The target is a flavoprotein domain-containing protein from Lactobacillaceae.

Target sequence: MKRILLAGAMDATSQTFVRQLSENNQLQLTVYTPSAVTLPQTVTALTEETLDEGGLTAAMMDQDIVVALIPTIKLANTVTTLITAAQATGTSQVIVSRTDDIVELPGQIRDARRRLMTAHLNFDLVDGLAGVSTLLAVNPAPTAVFDPETSFPIEQMMS

Starting nanobody, numbered sequentially along the chain: DVQLVESGGGSVQAGGSLRLSCAASGKTSNVRLMGWFRQAPGKEREGVAAGHRAFGVTYYADSVKGRFTVSLDNAENTVYLQMNSLKPEDTALYYCAAAKFFEGPALSPELYDYWGQGTQVTVSS

Backbone model:
Amino acid sequence: MKRILLAGAMDATSQTFVRQLSENNQLQLTVYTPSAVTLPQTVTALTEETLDEGGLTAAMMDQDIVVALIPTIKLANTVTTLITAAQATGTSQVIVSRTDDIVELPGQIRDARRRLMTAHLNFDLVDGLAGVSTLLAVNPAPTAVFDPETSFPIEQMMS
Amino acid sequence: DVQLVESGGGSVQAGGSLRLSCAASGKTSNVRLMGWFRQAPGKEREGVAAGHRAFGVTYYADSVKGRFTVSLDNAENTVYLQMNSLKPEDTALYYCAAAKFFEGPALSPELYDYWGQGTQVTVSS
Repeated sequence: MKRILLAGAMDATSQTFVRQLSENNQLQLTVYTPSAVTLPQTVTALTEETLDEGGLTAAMMDQDIVVALIPTIKLANTVTTLITAAQATGTSQVIVSRTDDIVELPGQIRDARRRLMTAHLNFDLVDGLAGVSTLLAVNPAPTAVFDPETSFPIEQMMS
Repeated sequence: DVQLVESGGGSVQAGGSLRLSCAASGKTSNVRLMGWFRQAPGKEREGVAAGHRAFGVTYYADSVKGRFTVSLDNAENTVYLQMNSLKPEDTALYYCAAAKFFEGPALSPELYDYWGQGTQVTVSS
């Protein structure tokens, strides 16, 4: 049984991803989110209006893998919070997933990259849920009926 | 403070096989990726294959898919490249590389901080 935490704001696409992951009975899923979610009873949902370092640290305890869903505008500061929480909990494998494709914030990306590289912890930085799916070796959940004629970015389909 | 030593290069006729090995030593506990790059005379270094140590995901250049296989032995801190159905265009100096942080394309040389000295692979017609 692999314990996976997904942390961050959740939209329709990320909830679909969690639902599809939850069909694997070898996974135990926890979601830590400020969003209102509709998820299977097998998924533990920890809903807080505001996510903070203390709550994140508590949610990360005893998790094998942590997936953090972070918009680019918040990337550098949230990565700092993740690093502190990972150091406090000791053993998490952490996947940082950018939830958008914004490239006009190079300082956020550069600073986050620098902080992750100097932390000497087990972090990976990926783009979107497709990047997460690749690392977890699972099928991506977005618009899960992949239609080659309408291959849209997940974010566009969700809007 | 990661040292990489390649072995297994040599000369082989087209259609043959070779297996490259790369042993990592030093501060290897947070190495995220290990991979193989190659450089032919007069050409830029290009990514060949790489593996993620924690999740086991593998990445291949289109030119080698189906012919080359990368594998990792985490207990021995060693990455292997099995090269089958070799072609003259595979002739190159092959480098082992390691990255302590994974971001973006796995076959991008900019991702890798540590490099071996290289081992020559020569494929004759």

Every structure here, and every gain, loss or tie in binding, comes from computation rather than measurement.

The first variant is H52Y, in the nanobody's CDR2. The original histidine hydrogen-bonds to target D124 and rests against both that residue and L135. The swap is predicted to impair binding severely, and no reliable bound arrangement emerges. Tyrosine is longer and carries its polar group at the far end, so it probably cannot make the same bond in the same space. The starting design remains the template, the best design so far and the base for the next swap.

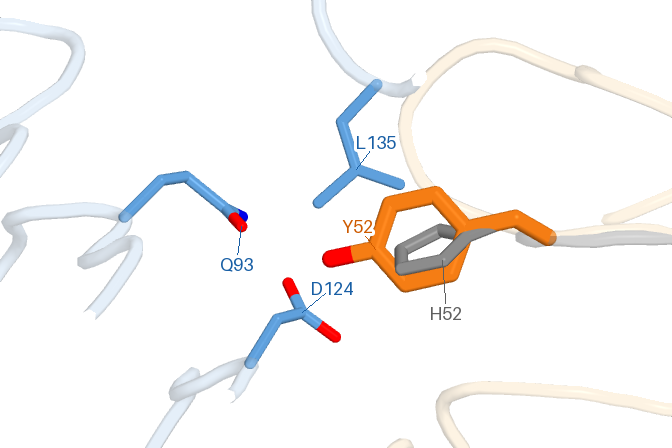
H52Y laid onto the starting pose near target Q93, D124 and L135, with the old side chain in gray, the new one in orange and target residues in blue. Here and below, any dashes link polar atoms that lie close in one sampled model; some don't hold up in repeat predictions, and the text doesn't count them.

E103D shortens an acidic side chain in CDR3. The glutamate forms a salt bridge with target R113 and lies against R113 and L125. Predicted binding is badly impaired, with no dependable placement for the nanobody. Aspartate keeps the charge but is one carbon shorter, which may make it harder to reach the arginine while the rest of the loop stays seated.

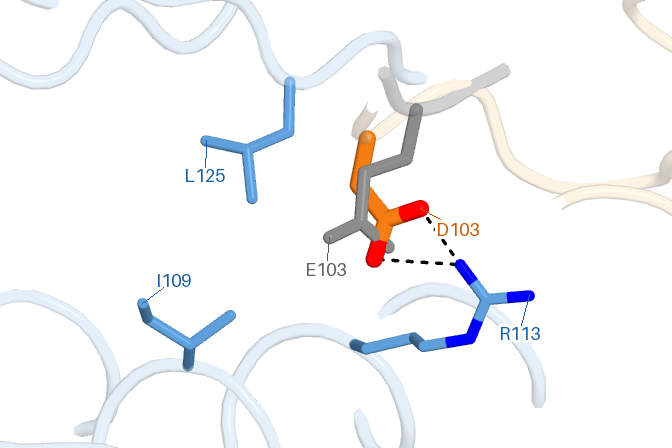
E103D with target I109, R113 and L125.

Next door, F102L replaces a ring that touches target D124 and L135, at a position whose backbone hydrogen-bonds to the backbone of target L125. This too is predicted to impair binding sharply. The modelled complex is too uncertain to read contacts from, but leucine plausibly covers less of this surface than the flat ring does.

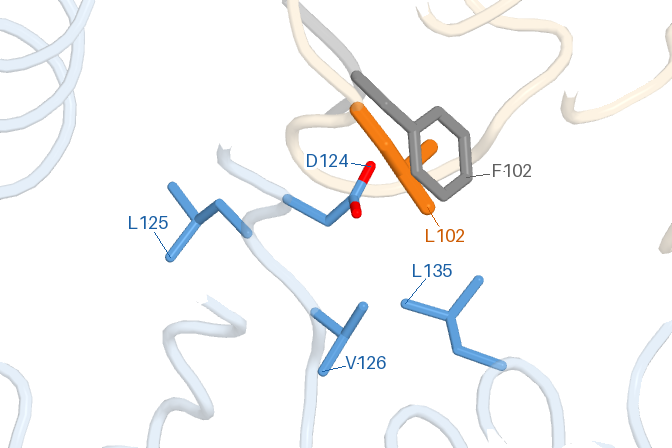
F102L beside target D124, L125, V126 and L135.

In CDR1, N30Y changes an asparagine that only grazes target H120 and N122. The variant is predicted to impair binding and is dropped. It has no trustworthy bound structure, so we can only guess that a bulky ring fits poorly against this target loop.

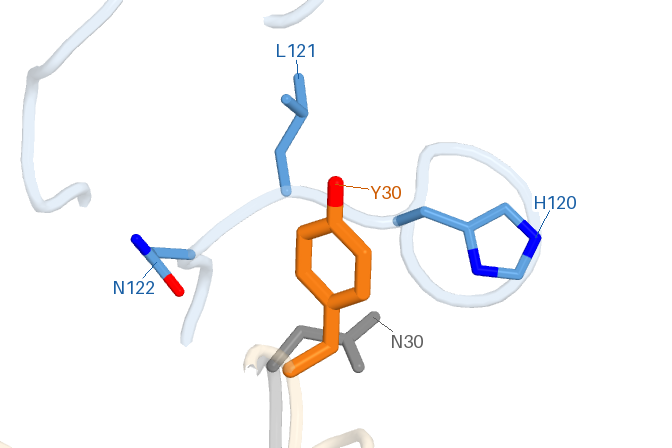
N30Y overlaid on the starting pose, next to target H120, L121 and N122.

A54G removes a methyl group from CDR2, where the alanine just brushes target Q93. The swap is predicted to improve binding, and the variant becomes the template. Glycine itself makes hardly any contact, but the nanobody's F55 now lies against target Q93, and its N30 gains a hydrogen bond to target H120. A smaller, more flexible residue may let its neighbors settle closer.

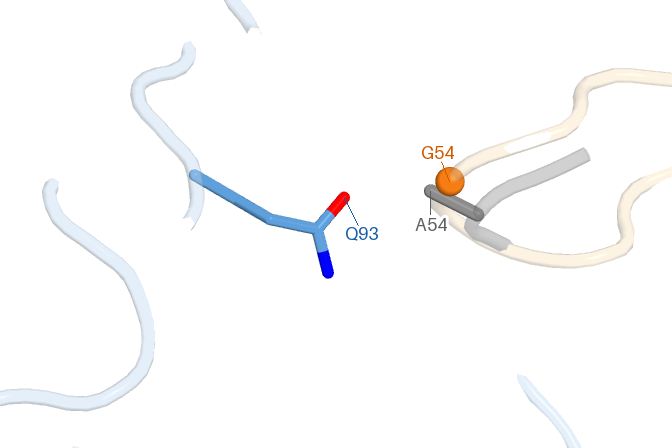
A54G near target Q93.

E103D returns, now with G54 in place. In this template the glutamate pairs with target R113 and touches L125. The shorter acid is again predicted to impair binding, and E103 stays. Aspartate keeps both contacts and adds a backbone hydrogen bond with target L125, but the nanobody shifts. Its Y59 picks up target T134, while its N30 loses the bond to target H120 and its F102 comes off target D124. Holding the salt bridge with a shorter arm seems to cost contacts elsewhere.

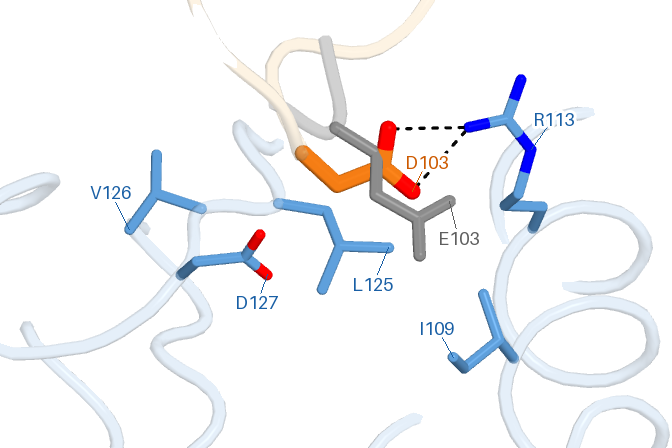
E103D among target I109, R113, L125, V126 and D127.

F101L alters the CDR3 residue that leans on target R113, L116 and M117, all helical, and on L125 in the nearby strand. Here the swap is predicted to improve binding, so L101 joins the template. The nanobody repositions, and leucine keeps the three helix contacts while trading L125 for target F123 and D124. The nanobody's F102 also reaches target V126. A branched aliphatic side chain may nest between helix and strand more comfortably than a rigid ring.

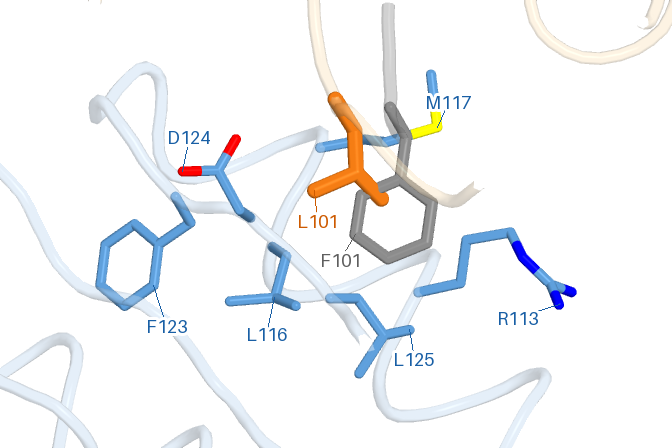
F101L with target R113, L116, M117, F123, D124 and L125.

G54R puts a long, positively charged side chain where glycine has only a glancing contact with target Q93. The predicted effect is a large impairment of binding, and the variant finds no convincing way to sit on the target. With glycine ahead of both alanine and arginine, this position likely needs either very little bulk or glycine's backbone freedom.

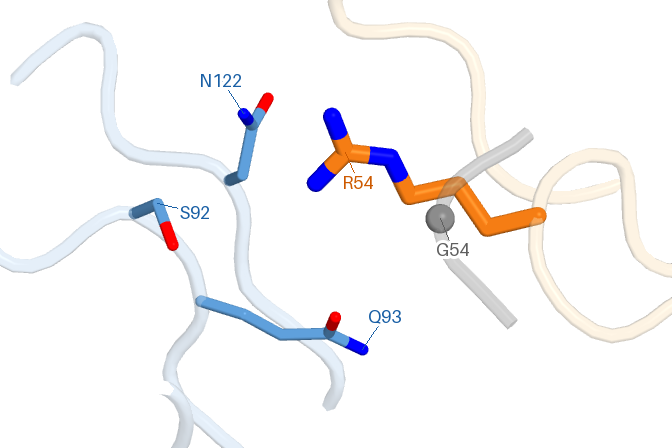
G54R near target S92, Q93 and N122.

The adjacent swap, F55L, changes a CDR2 ring that spans target I65, Q93, I95 and L135. It is predicted to impair binding heavily, leaving the bound position unresolved. This mostly hydrophobic patch draws on both strand and helix residues, and leucine is probably too small to bridge it.

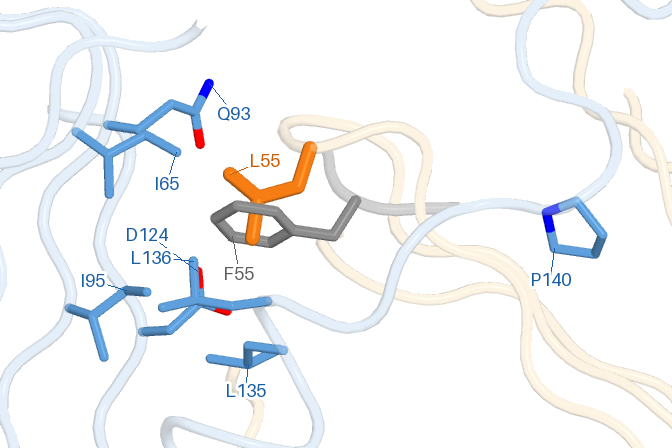
F55L with surrounding target residues, including I65, Q93, I95 and L135.

G56N adds a polar side chain to a CDR2 glycine that barely reaches target Q156. Binding is predicted to be impaired, so the template keeps G56. The nanobody moves, and the asparagine finds no lasting partner. The contacts explain little here, though the loop may rely on a backbone shape that glycine adopts most easily.

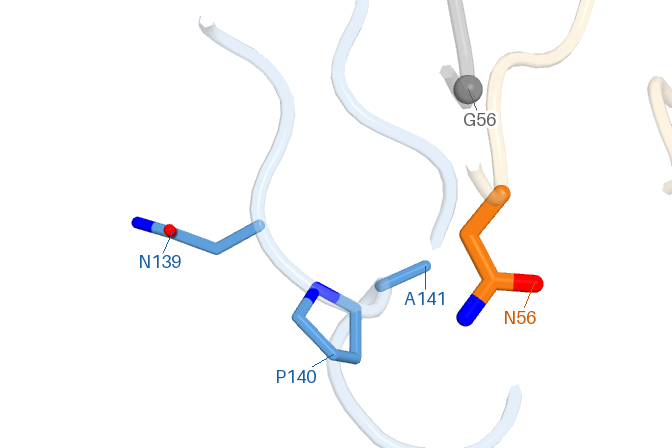
G56N near target N139, P140 and A141.

G104E gives an acidic side chain to a CDR3 glycine that skims target L125. This swap is predicted to improve binding and is carried forward. The glutamate lies against target V126 and hydrogen-bonds to the backbone of target D127, while the nanobody's E103 adds close packing to its salt bridge with target R113. The new carboxylate is also near the negative charge of D127, which should repel it. Extending the interface along the strand apparently outweighs that cost.

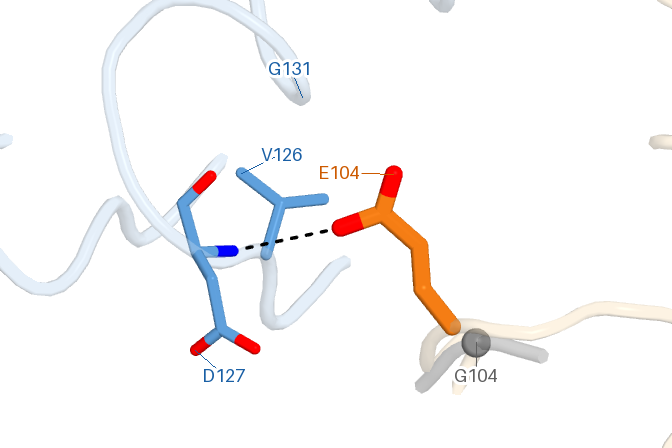
G104E with target V126, D127 and G131.

A99P falls near the start of CDR3, where alanine has no consistent contact with the target. Proline is predicted to improve binding, and it enters the template. It makes no steady contact either, but the nanobody shifts: its N30 gains a hydrogen bond to target N122, and its L101 lets go of target F123 and D124. The benefit looks indirect. Proline restricts the backbone and may hold CDR3 in a shape that suits the target.

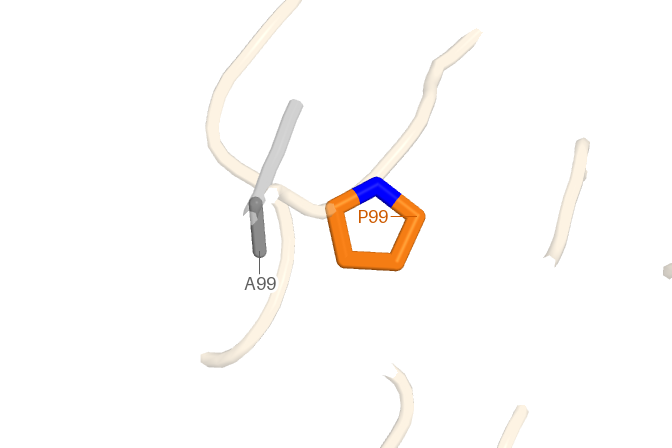
A99P, with no target residue close enough to be drawn.

Y59M replaces a CDR2 tyrosine that sits lightly against target T134 and L135. Predicted binding is strongly impaired. Methionine makes no stable contact, and the nanobody changes position. Its R32 gains packing on target D124, but its H52 loses packing there, and its N30 loses both target L121 and the bond to N122. The tyrosine may be helping to orient the nanobody despite its slight contact.

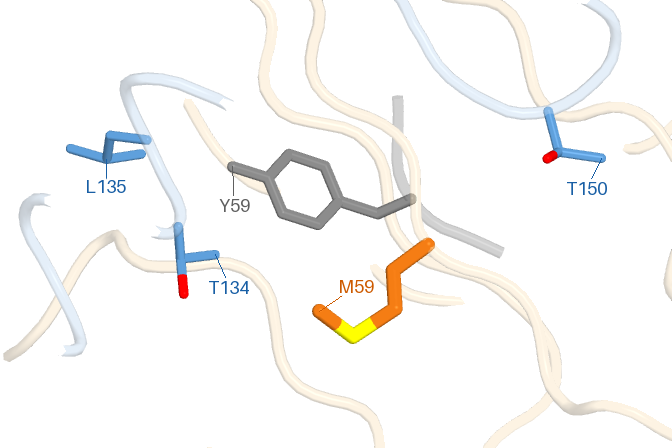
Y59M near target T134, L135 and T150.

Y59R tries a charged side chain in place of the same tyrosine at the edge of target T134 and L135. It is likewise predicted to impair binding by a wide margin. Arginine finds no steady partner, and the interface rearranges. The nanobody's N30 exchanges its packing on target L121 and its bond to N122 for a bond to the L121 backbone. Its G54 backbone bonds to target Q93, while its R32 loses that partner. A long, flexible side chain seems a poor stand-in for the ring.

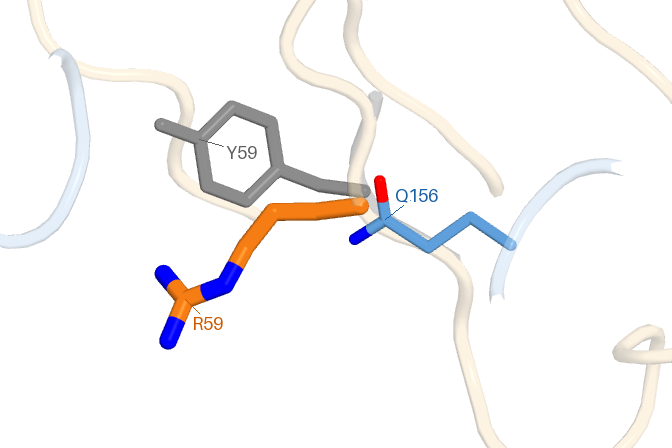
Y59R near target Q156, with the earlier nanobody laid onto the new pose.

F102L now appears on the current template, where the phenylalanine still touches target D124 and L135 and shares a backbone hydrogen bond with L125. Once more it is predicted to impair binding, though less drastically than in the starting design. The pose shifts, and leucine retains D124 and the backbone bond but loses L135. That suggests the ring's job is to reach from the target's strand across to its helix.

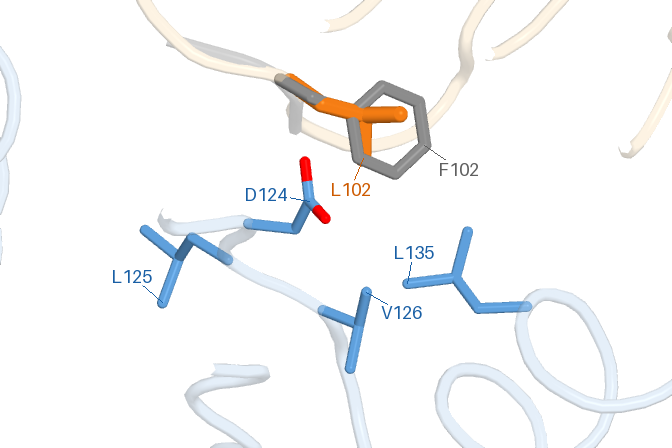
F102L on the updated template, with target D124, L125, V126 and L135.

L101V trims the CDR3 leucine, which now contacts target R113, L116, M117 and L125. The smaller residue is predicted to impair binding, so leucine stays. Valine holds the other contacts but no longer reaches R113. As leucine also beat phenylalanine, this spot seems to suit a medium-sized hydrophobic side chain.

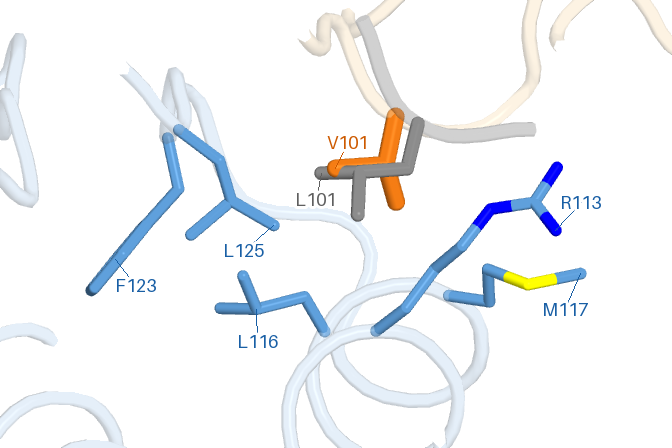
L101V with target R113, L116, M117, F123 and L125.

Y59L puts a branched hydrophobic residue in place of the tyrosine that grazes target T134 and L135. The swap is predicted to impair binding greatly, and no well-defined complex results. Methionine, arginine and leucine all fall far short, so something particular to tyrosine, perhaps its ring or hydroxyl, appears to matter. Its sparse target contacts do not explain why.

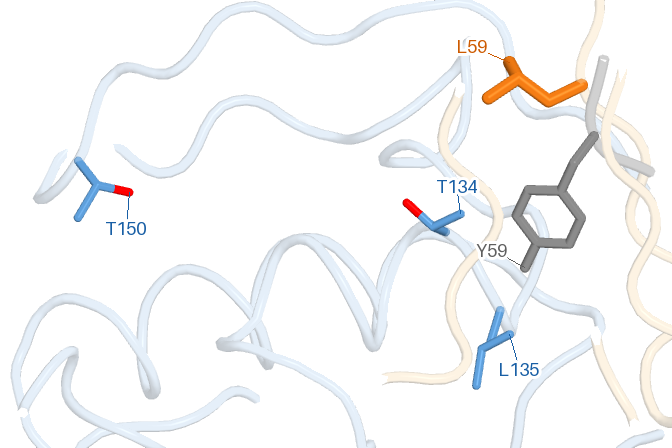
Y59L near target T134, L135 and T150.

The best design overall carries A54G/A99P/F101L/G104E. It is predicted to bind far better than the starting nanobody, and its interface is modelled with confidence.

Final sequence: DVQLVESGGGSVQAGGSLRLSCAASGKTSNVRLMGWFRQAPGKEREGVAAGHRGFGVTYYADSVKGRFTVSLDNAENTVYLQMNSLKPEDTALYYCAAPKLFEEPALSPELYDYWGQGTQVTVSS

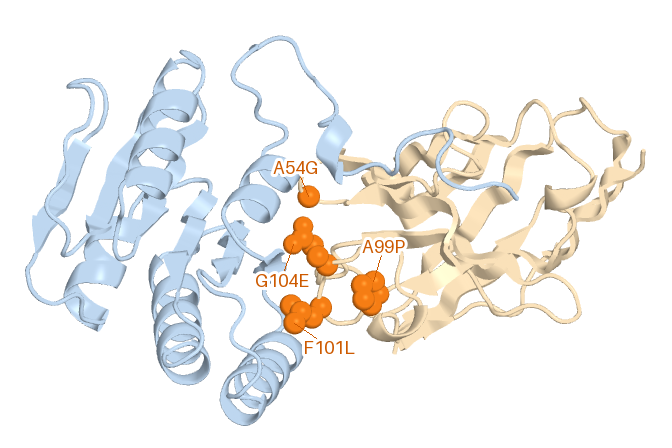
The final complex, with the target in pale blue, the nanobody in pale orange and the side chains that differ from the start as orange spheres.

The predictions favor a binder that follows the target's strand from D124 to D127 and covers the hydrophobic surfaces on either side. On one side, aromatic rings at binder positions 55 and 102 share target L135, with F55 extending to target I65 and I95 and V57 resting on target T134 and L135. On the other, leucine at binder position 101 fits against target R113, L116, M117 and L125.

The favored polar contacts depend on reach as well as charge. Binder H52 hydrogen-bonds to target D124, and binder R32 forms a salt bridge with the same residue. Target R113 is best met by a full-length glutamate at binder position 103, while glutamate at 104 reaches target V126 and the D127 backbone. A small polar residue, binder N30, suits the target's H120 to N122 loop.

Residues with little or no contact count too: the predictions favor glycine at binder positions 54 and 56, tyrosine at 59 and proline at 99. They argue against adding bulk at 30, 52, 54 or 56, exchanging the rings at 55, 59 or 102 for non-aromatic side chains, and shortening L101 or E103.